Target, hydrogenase maturation factor HypA from Campylobacter: MHELSIIIDLIELCEENAKKNKAEQVDEIIIKIGKLSGVEAHYLQSAFEFYHVTSDICKNAKLTINIQPVIVFCNDCNQNSELKDNNFKCQKCGSRNLKVIDGEDMYLMQIIMH

Starting nanobody, numbered sequentially rather than by an antibody scheme: QVQLQESGGGLVQPGGSLRLSCAASGSLFSGSDLGWYRQAPGKQRELVAAIFENGELHYADSVKGRFTISRDNAKNTVYLQMNSLKPEDTAVYYCTAYSSLALEHYWGQGTQVTVSS

Predicted complex (target, then binder):
Amino acid sequence: MHELSIIIDLIELCEENAKKNKAEQVDEIIIKIGKLSGVEAHYLQSAFEFYHVTSDICKNAKLTINIQPVIVFCNDCNQNSELKDNNFKCQKCGSRNLKVIDGEDMYLMQIIMH
Amino acid sequence: QVQLQESGGGLVQPGGSLRLSCAASGSLFSGSDLGWYRQAPGKQRELVAAIFENGELHYADSVKGRFTISRDNAKNTVYLQMNSLKPEDTAVYYCTAYSSLALEHYWGQGTQVTVSS
Repeated sequence: MHELSIIIDLIELCEENAKKNKAEQVDEIIIKIGKLSGVEAHYLQSAFEFYHVTSDICKNAKLTINIQPVIVFCNDCNQNSELKDNNFKCQKCGSRNLKVIDGEDMYLMQIIMH
Repeated sequence: QVQLQESGGGLVQPGGSLRLSCAASGSLFSGSDLGWYRQAPGKQRELVAAIFENGELHYADSVKGRFTISRDNAKNTVYLQMNSLKPEDTAVYYCTAYSSLALEHYWGQGTQVTVSS
């Protein structure tokens, strides 16, 4: 499961960060995932709930997932806009000459620890 | 009360095979993500294999191609077929379940697998 592999790597990263900051526990992990990332938030949450209890540092942590909309730049009217419903047209001018500038990646935004 | 009961552990020679079984109680089995962990002496517990409610599978790199996880919903049982066993596979193997309905993890008591000549 792709999402479980992501969670295993995320937990390792959180453990490394906790060690560097001399923290005893991770309380919350906040990530942002793009709509076009190929990562399903539901499955990612499920994989987290299955796995995190095996980490002494992350066993009490919660995962918060924020969804990043697809943001495009229109090369014809030079405006950014949010794409909705996978309709790849500029909502200002209807052009299909677009460059995706956000919504394809996943980011670790914050680790809350003590 | 939910219980997980492992069986099938034992002593086997290198290159041999074992099949572990984990029987789980009824209704929580069908709604749960299931897995096998192992812990060798002096090592941290590691995830070996998982089978999710949606049917997706996961294997640790160290066991890919040698181990197969499967489930039999009619028997409320998850299996770990272990082939081409190596001394490095020696560990206590634990069955685990996570129920999103109960928001709870369940662990078996473990079964010893020893690979030795």

All structures and binding outcomes here are computed predictions, not laboratory measurements.

Binder F52, in CDR2, rests against target M1, L4 and F50. With F52Y, would the modelled binder hold on more firmly?

Prediction: No, far less firmly. No reliable pose emerges, so contacts cannot explain the loss; perhaps the added hydroxyl suits this nonpolar patch poorly. The starting design remains the incumbent, the best so far.

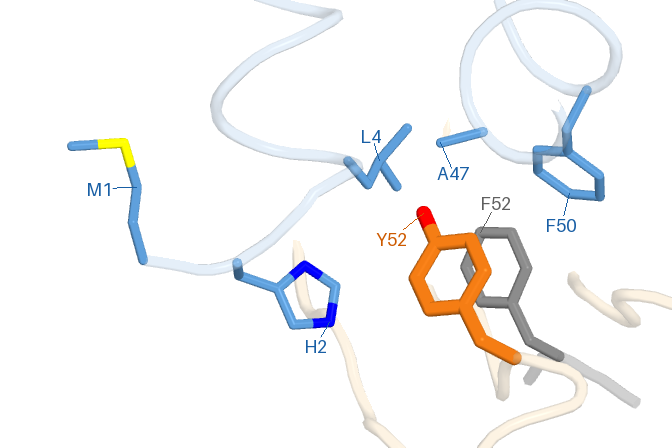
F52Y beside target M1, L4 and F50, with the old side chain gray, the new orange and target residues blue. Dashes in these pictures mark polar contacts in a single prediction; the text goes by what most predictions agree on, which may be fewer bonds.

Binder N54 (CDR2) grazes target Y43, while binder Y98 (CDR3) lies against target E49 and F50. Evaluate N54F+Y98F: better, worse or equivalent?

Prediction: Worse binder. F54 packs against target Y43, F98 keeps the tyrosine's partners, and binder F52 gains target A47. Losing either polar group may outweigh the extra packing.

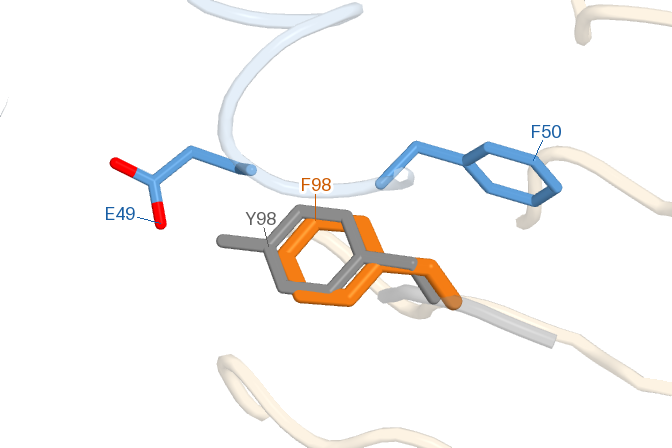
Y98F beside target E49 and F50.

Should F52R, replacing the ring that meets target M1, L4 and F50, be avoided?

Prediction: Yes, binding drops. The binder adopts a different pose, with R52 against target Y51. A charge probably fits badly in the original greasy site.

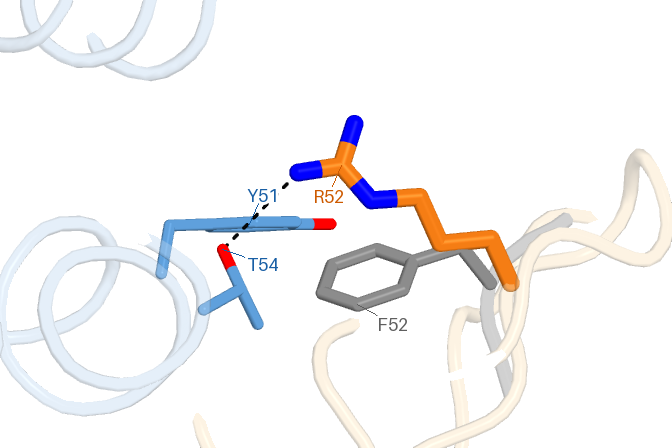
F52R near target Y51 and T54, with the old binder overlaid on the new pose.

Binder F52 and Y98 both touch target F50. Would F52V+Y98H give a firmer predicted hold?

Prediction: No, a far weaker one, with no dependable pose. Shrinking both side chains may leave that target ring poorly covered.

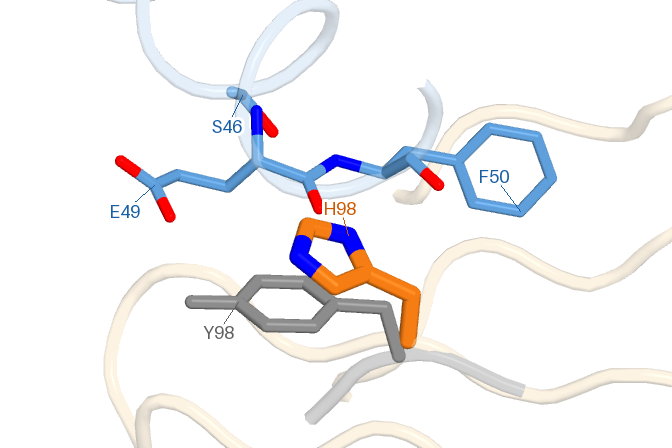
Y98H near target S46, E49 and F50, overlaid on the earlier pose.

In CDR1, binder D33 contacts target F50, which binder L34 only brushes. Is D33N+L34V better, worse or equivalent?

Prediction: Better binder, and the new incumbent. N33 keeps that contact and hydrogen-bonds to target S46; V34 stays peripheral. Binder F52 trades target M1 and F50 for Y43, S46 and A47, and binder L57 loses its backbone bond to target M1. A neutral amide plausibly suits an aromatic neighbour better than a carboxylate does, though either mutation could contribute.

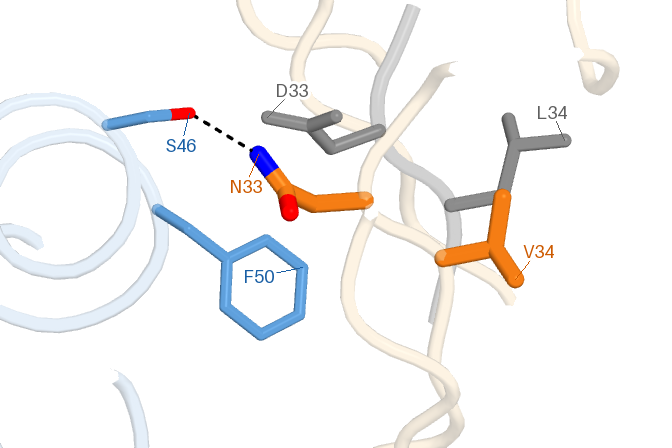
D33N+L34V beside target S46 and F50.

Binder E53 (CDR2) touches target Y43 and hydrogen-bonds to S46; binder Y98 covers target E49 and F50. Should E53D+Y98G be avoided?

Prediction: Yes, binding drops sharply. The variant cannot be placed reliably. Aspartate's shorter reach, the missing ring, or both may be responsible.

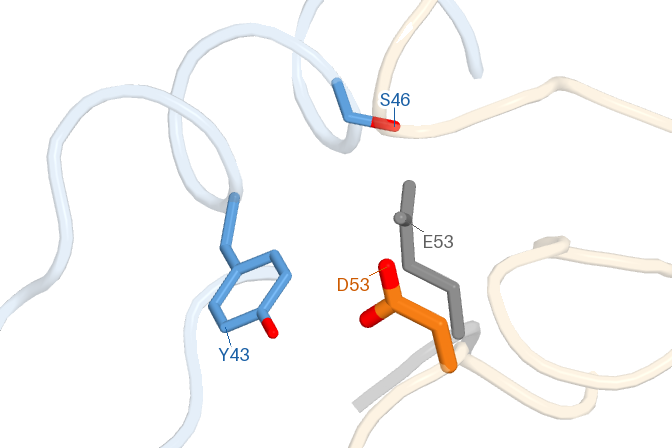
E53D beside target Y43 and S46.

Binder E53 and N54 both touch target Y43 and hydrogen-bond to target S46 and E3, respectively. Would E53L+N54F tighten the modelled grip?

Prediction: No, it loosens greatly. No convincing pose appears. Neither new side chain can form those hydrogen bonds, a likely cost.

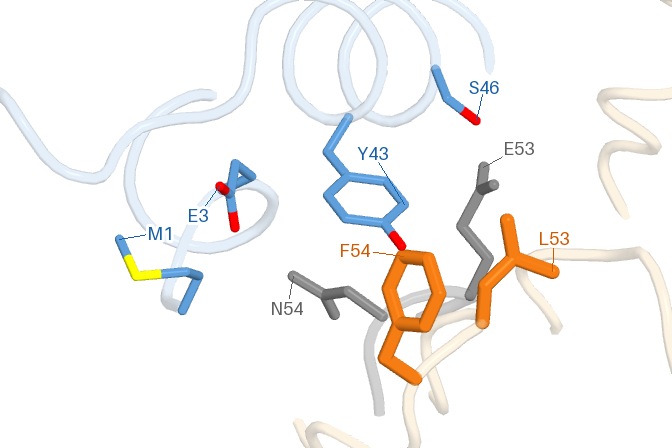
E53L+N54F near target E3, Y43 and S46, overlaid on the earlier pose.

Binder N33 meets target S46 and F50. Binder E56 (CDR2) hydrogen-bonds to the target backbone at E3, L4 and S5. Evaluate N33H+E56I: better, worse or equivalent?

Prediction: Much worse binder. H33 keeps both partners, but I56 touches only target M1, and binder E53 and N54 lose their hydrogen bonds. Glutamate probably caps the exposed backbone NH groups where the target helix begins, which isoleucine cannot do, although H33 may share the blame.

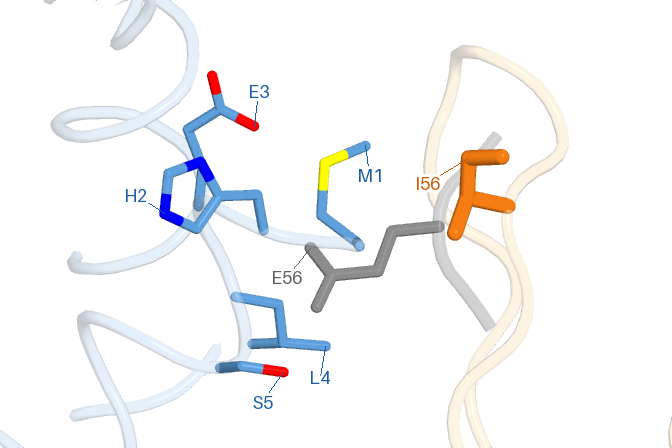
E56I beside target M1 through S5.

Binder N33 and E53 each hydrogen-bond to target S46. Should N33D+E53M be avoided?

Prediction: Yes, binding falls steeply. D33 retains its bond, while M53 keeps only packing against target Y43. Binder F52 shifts from target Y43 and S46 to F50. The lost bond and the restored charge at 33 are both plausible causes.

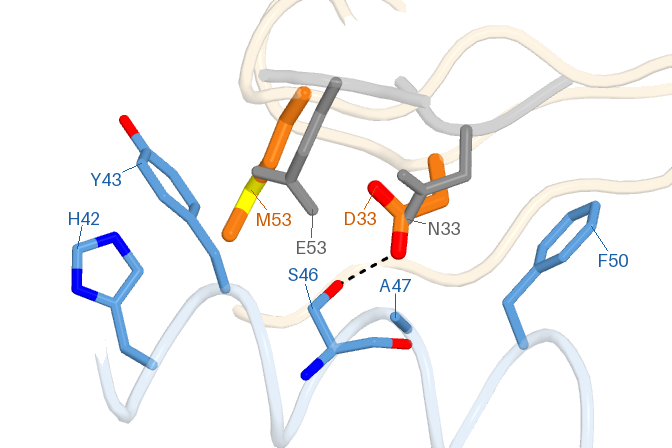
N33D+E53M beside target Y43, S46 and F50.

Binder G35 (CDR1) scarcely reaches target F50, and binder F52 contacts target L4, Y43, S46 and A47. With G35A+F52M, would the modelled binder hold on more firmly?

Prediction: Yes, more firmly, and this variant becomes the incumbent. A35 meets target F50, and M52 spans target L4, A47 and F50. Binder N33 adds a bond to the target S46 backbone, though binder L47 and A50 lose their contacts with target F50. Flexible methionine may fit better than a rigid ring, but this pair alone cannot assign credit.

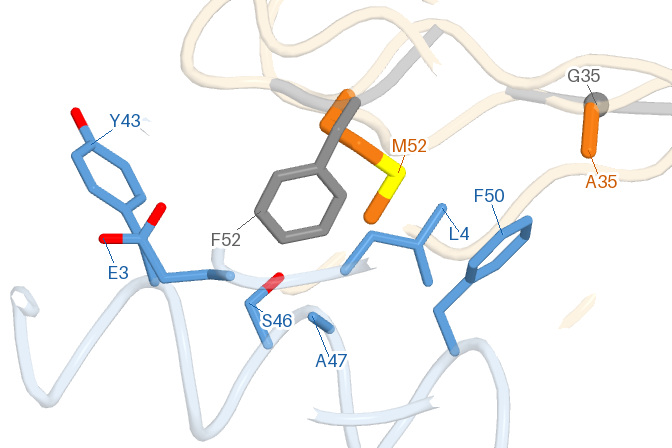
G35A+F52M beside target L4, A47 and F50.

Binder N33 now bonds twice to target S46, and binder H58 (CDR2) lies against target L4 and I8. Is N33D+H58Y better, worse or equivalent?

Prediction: Worse binder. Y58 keeps the same partners, but D33 loses the backbone bond, and binder E53 loses target Y43 and S46. Aspartate lacks asparagine's hydrogen-bond donor, which may unsettle this network.

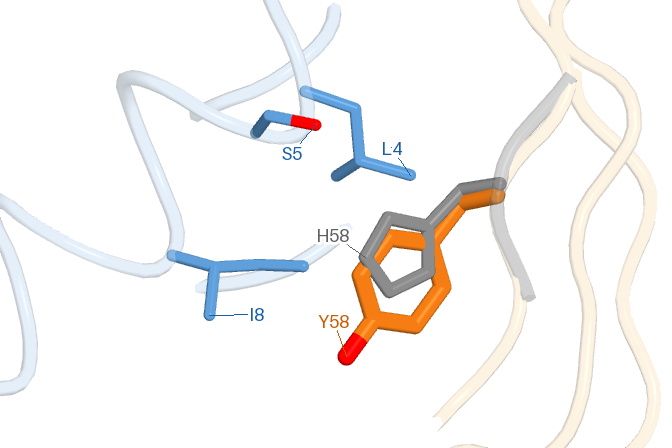
H58Y beside target L4, S5 and I8.

Binder E56 bonds to the backbone of target E3, L4 and S5, yet sits near E3's like charge. Should E56F be avoided?

Prediction: Yes, binding drops. F56 touches only target M1, and binder N54 loses its bond to target E3. The helix cap appears to be worth more than relief from charge repulsion.

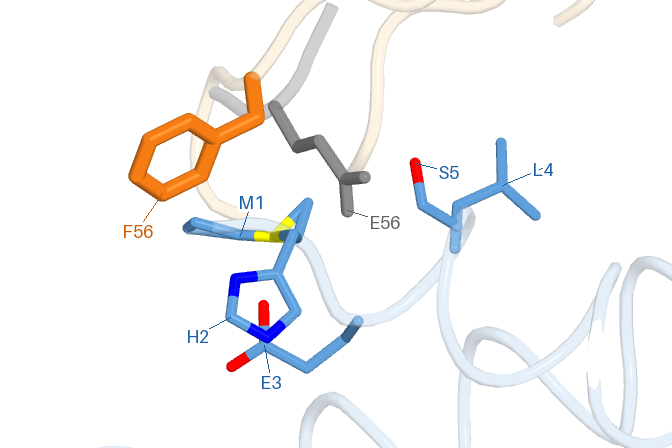
E56F beside target M1 through S5.

Binder E53 engages target Y43 and S46; binder Y98 engages target E49 and F50. Would E53R+Y98H strengthen the predicted hold?

Prediction: No, it weakens greatly. Without a trustworthy pose, the reversed charge and the smaller, more polar ring remain only suspects.

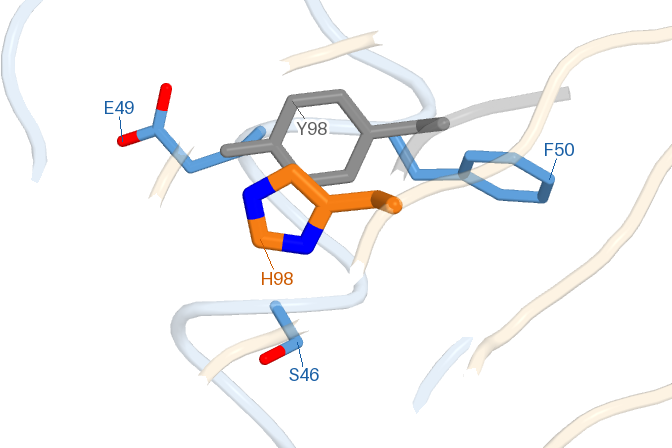
Y98H beside target S46, E49 and F50.

Binder A35 sits against target F50. Evaluate A35K: better, worse or equivalent?

Prediction: Far worse binder, with no reliable placement. There is probably too little room here for a long, charged side chain.

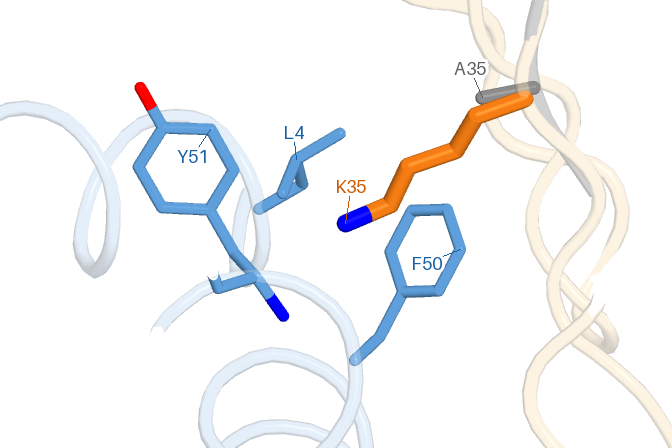
A35K near target L4, F50 and Y51, overlaid on the earlier pose.

Binder N33 hydrogen-bonds to target S46, which binder S100 (CDR3) merely skims. Should N33I+S100W be avoided?

Prediction: Yes, binding declines. I33 touches target S46 and F50 without either hydrogen bond, and W100 still makes little contact. Binder M52 also loses target F50. Added bulk seems a poor substitute for the polar bonds.

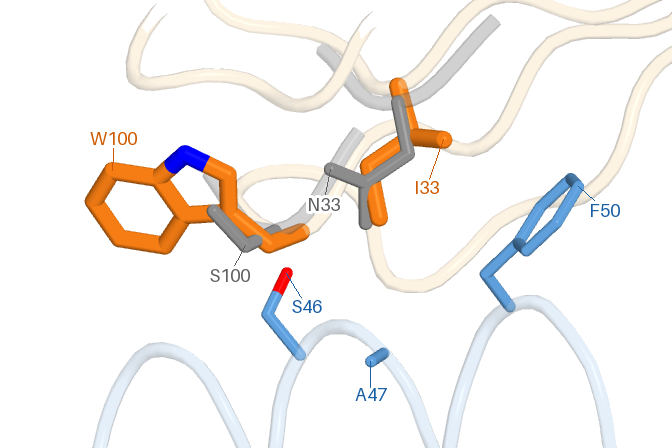
N33I+S100W beside target S46, A47 and F50.

A35G removes the binder methyl group that touches target F50. Would the modelled hold be firmer?

Prediction: Yes, firmer, making this variant the incumbent. G35 hardly reaches the ring, but binder L47 regains target F50 and Y51, and binder A50 regains target F50. Even a methyl group apparently crowds out this packing. The reversal also isolates F52M as the helpful half of G35A+F52M.

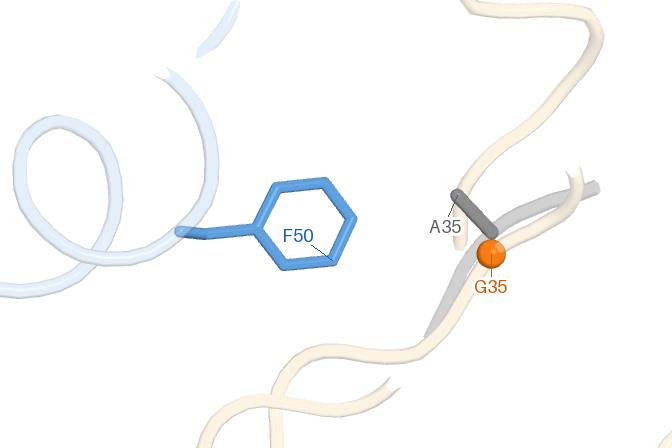
A35G beside target F50.

Binder A50, in CDR2, nestles against target F50. Is A50V better, worse or equivalent?

Prediction: Much worse binder. V50 keeps that contact and adds target L4, but binder L47 and M52 lose target F50, and binder N54 loses its bond to target E3. The branched side chain probably wedges the surfaces apart.

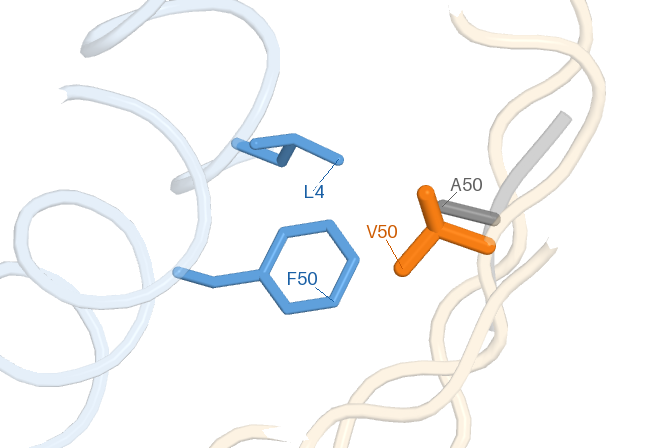
A50V beside target L4 and F50.

The best design overall carries D33N+L34V+F52M and is predicted to bind far better than the start, with a confidently modelled interface: QVQLQESGGGLVQPGGSLRLSCAASGSLFSGSNVGWYRQAPGKQRELVAAIMENGELHYADSVKGRFTISRDNAKNTVYLQMNSLKPEDTAVYYCTAYSSLALEHYWGQGTQVTVSS

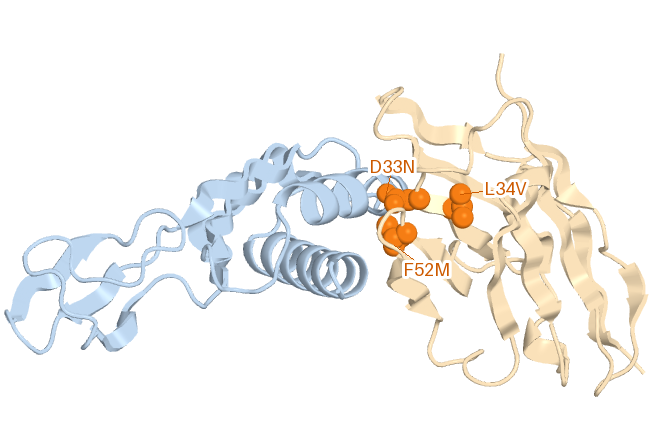
The final complex, with the target pale blue, the binder pale orange and the side chains changed from the start as orange spheres.

The predictions favor a binder that surrounds target F50 while leaving it room. Binder N33, L47, A50, M52, T96, Y98 and H105 all contact this ring, with framework Y37 and W107 meeting target T54 nearby. Keep binder positions 35 and 50 small, as glycine and alanine. At 52, flexible, nonpolar methionine does best among the residues tried, while tyrosine and arginine do worse than phenylalanine. Retaining Y98 is prudent, although it is only ever changed alongside another residue.

Around that core, the predictions favor well-placed polar groups on the binder: an amide at 33 for target S46, glutamate at 53 for target H42 and S46, asparagine at 54 for target E3, and glutamate at 56 for the backbone of target E3 through S5. Of these, only position 56 is tested alone. Avoid exchanging these groups for hydrophobic bulk, or gaining one contact at the expense of its neighbours' packing.